# Mutating a nanobody against FlgB

Our target was the flagellar basal body rod protein FlgB, from Bacillota.

Target sequence: MSGLFSDTTLVALEKALDASGMRQKVIAHNIANVNTSGFKRSYVAFEEELQQALGRNRRLGLRRLDARHMGPARNLQEVQPQVKRDLSTSMRPDGNNVDIDLENTELAINSIMYNTAATRLNQKLQQLRYIINGGR

Starting nanobody, numbered sequentially: EVQLVESGGGVVQPGGSLRLSCAASGSISNIEFMAWYRQAPGKQRELVALILSNGLIYSADSVKGRFTISRVNAKDTVYLQMNSLRPEDTALYYCYMVQYRDGLRLQYWGQGTLVTVSS

The predicted pose of the binder on its target:
Amino acid sequence: MSGLFSDTTLVALEKALDASGMRQKVIAHNIANVNTSGFKRSYVAFEEELQQALGRNRRLGLRRLDARHMGPARNLQEVQPQVKRDLSTSMRPDGNNVDIDLENTELAINSIMYNTAATRLNQKLQQLRYIINGGR
Amino acid sequence: EVQLVESGGGVVQPGGSLRLSCAASGSISNIEFMAWYRQAPGKQRELVALILSNGLIYSADSVKGRFTISRVNAKDTVYLQMNSLRPEDTALYYCYMVQYRDGLRLQYWGQGTLVTVSS
């Protein structure tokens, strides 16, 4: 079992889907609190830590927040998406830092990333099934 | 400073087509994405379509199959091809861009171009 599913690509795709699922929930929560006084948005930190674990120095997503001091996660299996609070100040008088247009854009970007990862995962699983079934 | 200039809006009959363009000029660096938003009278502004720097696209369900976003690689210009236009597509269409510059994530909005679909 573990030998078949230790493929670095499969593990990375699974982690990306987990992060995207978590990110969808976090963004929806931010949007639901757009009118909550003092609310500070949250975000999911994942992509740069994943790149370090893969031995790459490229971003997978469009966000560059909190990348500079990633923790010691050196093993792909140890990389976990983390929910973090964005404490930045806001021009809004109620202290809420949710930007509804940016949150909706992030939701759309996350849906692109989820669908891409899901498609690639399905393709890899079908390739594995062909190998197991002797190319049928 | 970055400026976004939209063009291509106008009056068209239902079923017609329009092509919107948005040219970005100024201090352009690492574009994260470019997008089209629209705002109909009395409604909230909504995302219509988006293109990432790597060419992946998103289209809202309400326009899927009818509108196509594209970008010319050699230019900082994004297009929205709008086909099979309906009266509910009547809105002010805004260009929106986010880029990274000097470690900052910066947002830019155009002034909008009006699309009117009427019989």

Every structure and outcome here was computed, and none was measured in an experiment.

## E32Y+F33Y

We began in the binder's CDR1, where Glu32 sat near the target's like-charged Glu106, and Phe33 rested on its helix at Thr105 and Ile109. Provided E32Y+F33Y was present, the binder's hold was predicted to tighten, and this mutant became the current lead.

In a shifted pose, Tyr32 lay against target Glu47 and Ile109, while Tyr33 kept the old contacts and hydrogen-bonded to Glu106. Trading repulsion for a hydrogen bond plausibly helped, though neither mutation was tested alone.

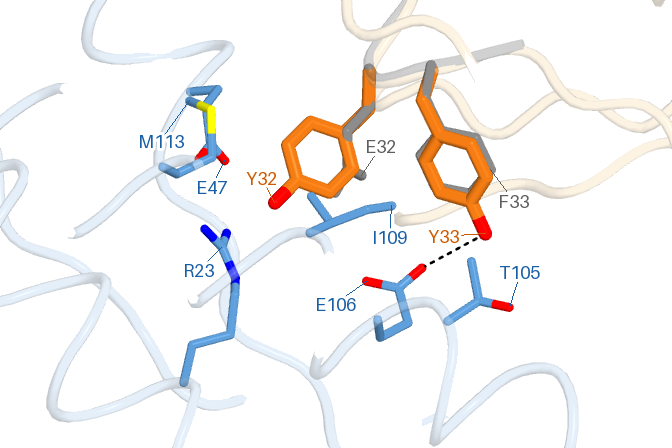
E32Y+F33Y near target Glu47, Glu106 and Ile109, with the old binder laid onto the new pose, old side chains gray, new ones orange and target residues blue. Each close-up shows one of several predicted models, with close polar atoms joined by dashes; the discussion ignores those that don't recur across predictions.

## L50Q+R105L

Leu50, in CDR2, touched target Ile109. Arg105, in CDR3, lay near the target's positive Arg41, but formed a salt bridge with its Glu106 and met its Tyr43 through packing and a backbone hydrogen bond. Relative to the current lead, L50Q+R105L was predicted to bind far worse, and was dropped.

The mutant could not be placed reliably, so lost hydrophobic contact and charge pairing remained only possible explanations.

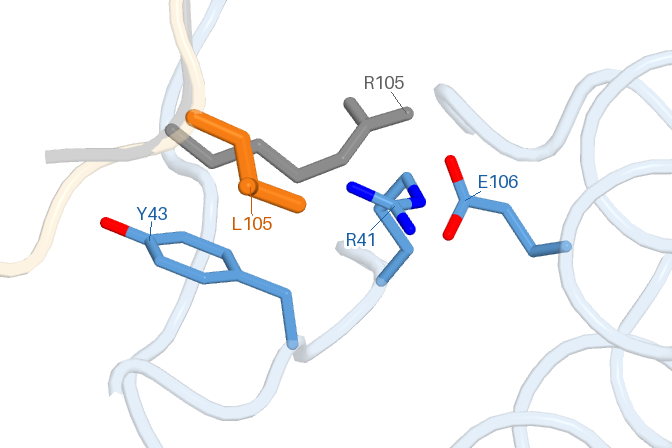
R105L laid onto the earlier pose, beside target Arg41, Tyr43 and Glu106.

## L56I+Y100F

Leu56, in CDR2, contacted target Ile112 and Thr116. Tyr100, in CDR3, covered the target's strand at Tyr43 and Ala45 and hydrogen-bonded to the Val44 backbone. L56I+Y100F was expected to benefit binding, and became the current lead.

Ile56 kept target Ile112, Phe100 kept the strand packing without the hydrogen bond, and binder Tyr33 settled against target Glu106. The hydroxyl at 100 seemed dispensable, but the contacts did not clearly explain the gain.

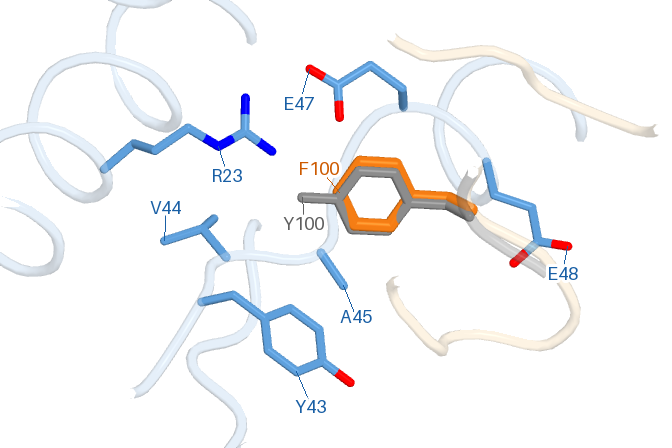
Y100F beside target Tyr43, Val44 and Ala45.

## Y32I+Q107L

Binder Tyr32 now hydrogen-bonded to target Arg23 besides touching Glu47 and Ile109, while Gln107, in CDR3, only grazed target Leu102. With Y32I+Q107L present, the modelled hold loosened greatly, so the lead stood.

Ile32 met target Glu48 instead, and Leu107 brushed target Asp86. Binder Phe100 also left the target's Tyr43 and Ala45. A shorter side chain with no hydroxyl at 32 may have unsettled both loops.

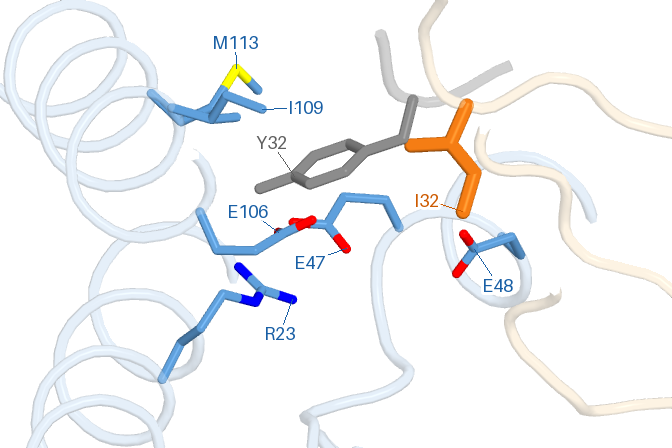
Y32I among target Arg23, Glu47, Glu48 and Ile109.

## L52Y

Leu52, in CDR2, nestled against Ile109, Ile112 and Met113, a hydrophobic patch on the target helix. Relative to the current lead, L52Y was computed to bind far worse, and was set aside.

No dependable pose emerged. Perhaps the space that suited leucine could not take a larger ring with a polar tip.

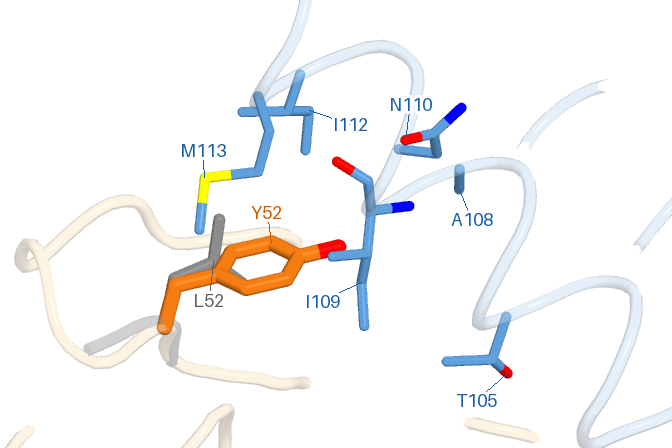
L52Y laid onto the earlier pose, near target Ile109, Ile112 and Met113.

## Y58W+Y96N

Tyr58, in CDR2, skimmed target Ile112, and Tyr96, in CDR3, leaned on target Leu102. Y58W+Y96N was predicted to be detrimental to binding, and was not kept.

Trp58 covered target Ala108 and Ile112, but Asn96 found no lasting partner. The pose shifted, and binder Tyr33 lost its hydrogen bond to target Glu106. Those losses probably outweighed the added packing.

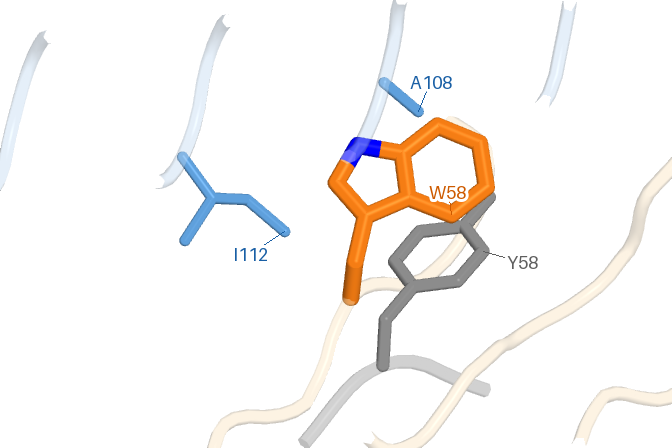
Y58W beside target Ala108 and Ile112.

## N30V+Y33N

Back in CDR1, Asn30 touched target Glu48, while Tyr33 spanned target Thr105, Glu106 and Ile109 and hydrogen-bonded to that glutamate. Once N30V+Y33N was present, the predicted hold weakened sharply, and the lead stayed.

The mutant's placement was uncertain. Asparagine can hydrogen-bond but lacks tyrosine's reach and broad face, a plausible cause, although Val30 may have contributed.

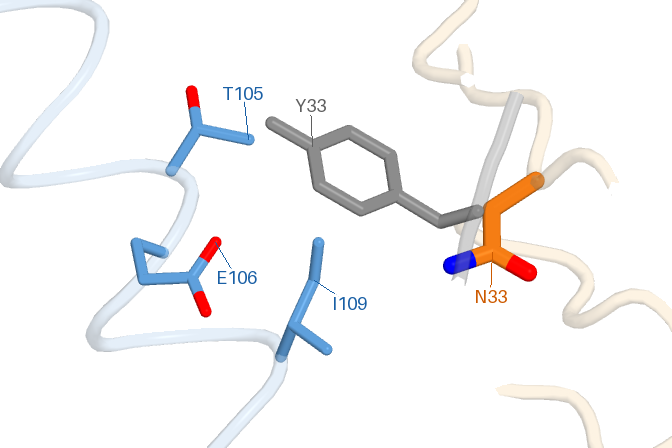
Y33N with target Thr105, Glu106 and Ile109.

## G103N

Gly103, in CDR3, made backbone hydrogen bonds to target Glu48 and Lys84. Relative to the current lead, G103N was expected to bind about the same, so glycine stayed.

Asn103 preserved both bonds and added contact with target Ala45. The backbone apparently mattered more here than the extra side chain.

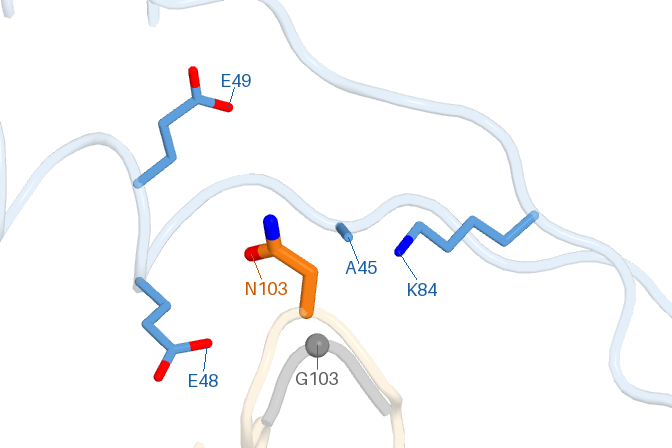
G103N near target Ala45, Glu48 and Lys84.

## Y96Q+G103Q

This mutant changed that same glycine together with binder Tyr96, the ring on target Leu102. Y96Q+G103Q was computed to be highly detrimental to binding, and was discarded.

In a shifted pose, Gln96 hardly reached target Leu102, and Gln103 lost the backbone bonds, merely brushing target Tyr43. Either loss could have been responsible.

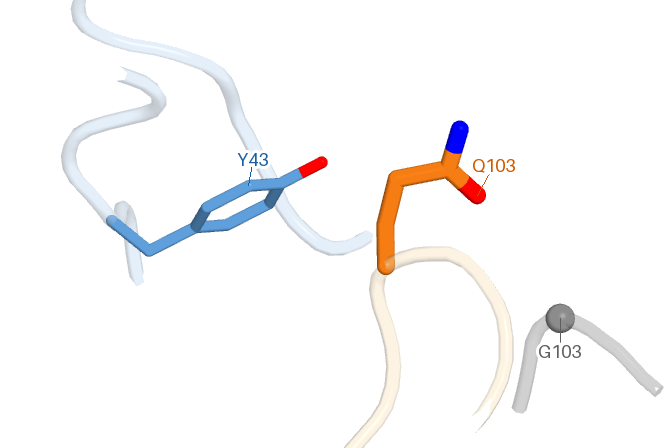
G103Q near target Tyr43, with the old binder laid onto the new pose.

## S29L+Y32I

In CDR1, Ser29 made glancing contact with target Glu48, while Tyr32 engaged target Arg23, Glu47 and Ile109. Provided S29L+Y32I was present, the hold was predicted to loosen, leaving the lead unchanged.

The pose moved, Leu29 made no stable contact, and Ile32 again met target Glu48 as binder Phe100 left target Tyr43. Seeing this twice suggested that Tyr32 mattered, though Y32I never appeared alone.

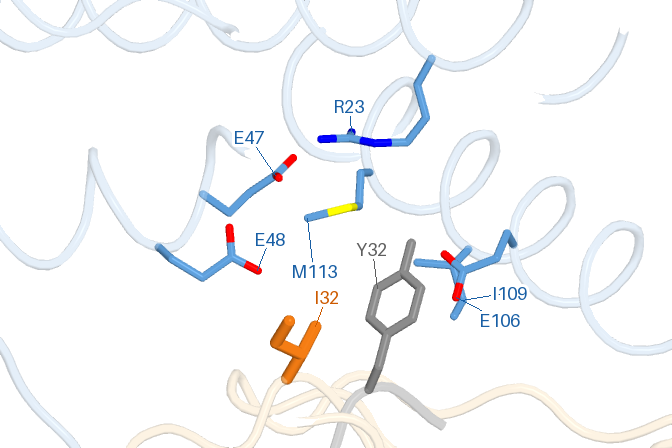
Y32I with target Arg23, Glu47, Glu48 and Ile109.

## R105L

Here binder Arg105, the partner of target Tyr43 and Glu106, was replaced on its own. Compared with the current lead, R105L was modelled as binding far worse, and was rejected.

The binder adopted a different pose, with Leu105 against target Glu47 and Met113. Arginine's salt bridge probably helped set the orientation, despite the target's nearby Arg41.

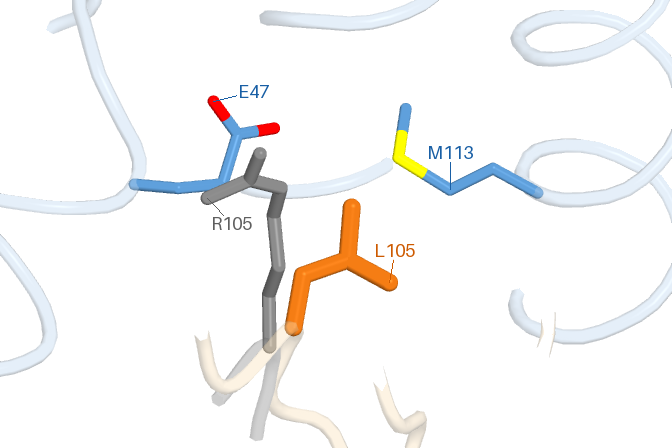
R105L beside target Glu47 and Met113, with the old binder laid onto the new pose.

## Y96T

Next came a lone mutation at binder Tyr96, which rested on target Leu102. Y96T was expected to harm binding severely, so tyrosine remained.

Thr96 made no persistent contact with the target. Together with the asparagine and glutamine mutants, this suggested that reaching Leu102 took a large side chain with a hydrophobic face.

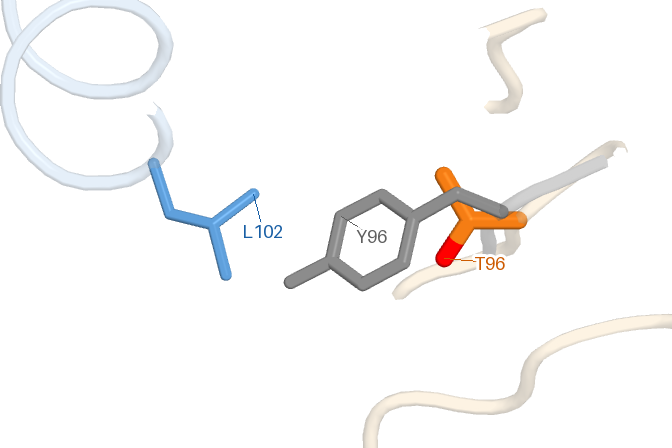
Y96T beside target Leu102.

## S53Y

Ser53, in CDR2, scarcely reached target Met113. With S53Y present, the predicted hold tightened, and this mutant became the current lead.

Tyr53 lay against target Glu47 and Met113. Binder Tyr58 gained packing with target Ile112, while binder Tyr33 lost packing with target Glu106 but kept its hydrogen bond. The new ring likely covered surface that serine had left open.

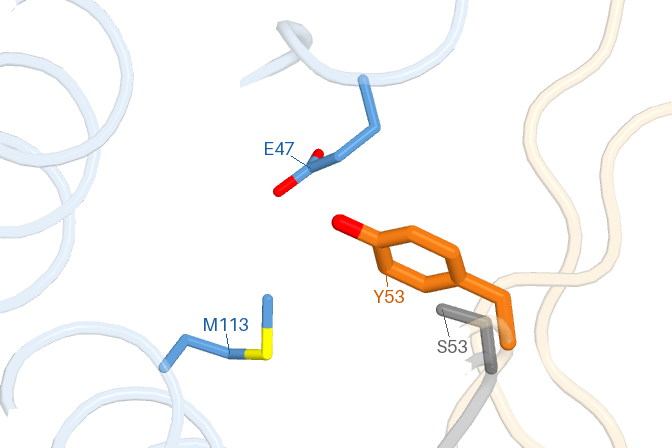
S53Y beside target Glu47 and Met113.

## Y33G+Y53M

Two binder rings changed together: Tyr33, which engaged target Thr105, Glu106 and Ile109, and Tyr53, on target Glu47 and Met113. Relative to the current lead, Y33G+Y53M was predicted to bind far worse, and was not carried forward.

No trustworthy pose was found. Glycine removed a central side chain entirely, a likely cost, but its effect could not be separated from methionine's.

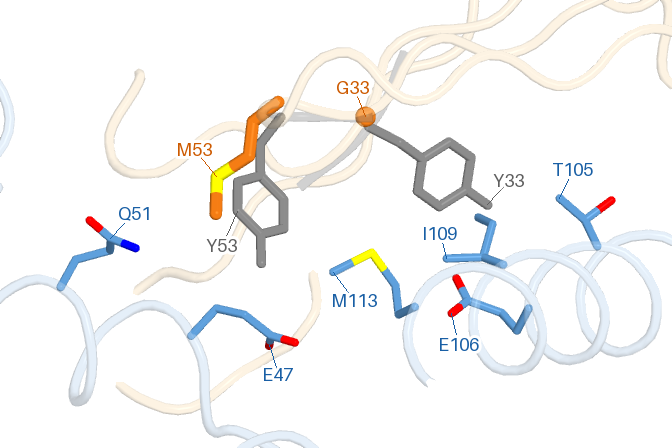
Y33G+Y53M laid onto the earlier pose, near target Glu47, Glu106, Ile109 and Met113.

## I28A+L52R

Ile28, in CDR1, had no consistent target contact, whereas binder Leu52 sat against target Ile109 and Met113. I28A+L52R was computed to be strongly detrimental to binding, and the lead stood.

Ala28 remained unengaged, and Arg52 kept only target Met113. Binder Tyr32 lost target Arg23 and Ile109, and binder Tyr33 lost target Thr105. A long, charged side chain probably fitted this hydrophobic patch poorly and disturbed its neighbours.

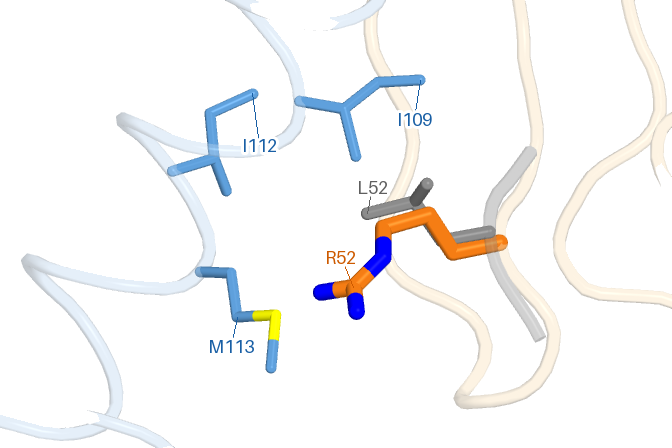
L52R near target Ile109, Ile112 and Met113.

## E32Y+F33Y+S53Y+L56I+Y100F

The best design carried these five mutations. It was predicted to bind far better than the start, with a confidently modelled interface.

Final sequence: EVQLVESGGGVVQPGGSLRLSCAASGSISNIYYMAWYRQAPGKQRELVALILYNGIIYSADSVKGRFTISRVNAKDTVYLQMNSLRPEDTALYYCYMVQFRDGLRLQYWGQGTLVTVSS

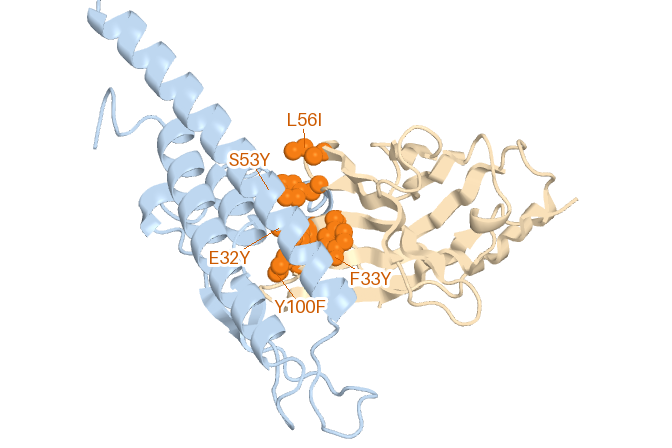
The final complex, with the target pale blue, the binder pale orange and the mutated side chains as orange spheres.

So what did FlgB want from a binder? The predictions favored aromatic and aliphatic cover along the target helix from Leu102 to Thr116, supplied by binder Leu50, Leu52, Tyr53, Ile56, Tyr58, Tyr96 and Trp109. They favored tyrosines that both packed and hydrogen-bonded at binder positions 32 and 33, and a ring at 100 over the target's Tyr43 and Ala45.

Polar contacts completed the interface: binder Arg105 paired with target Glu106, and the backbone at binder position 103 bonded to target Glu48 and Lys84. In the framework, which was never mutated, Arg45 paired with target Asp99 and Asp101, and Tyr37 hydrogen-bonded to target Thr105.

The predictions argued most directly against tyrosine at binder position 52, threonine at 96 and leucine at 105. With less certainty, since those mutations came in pairs, they also discouraged a charge at 52 and smaller side chains at 32 or 33.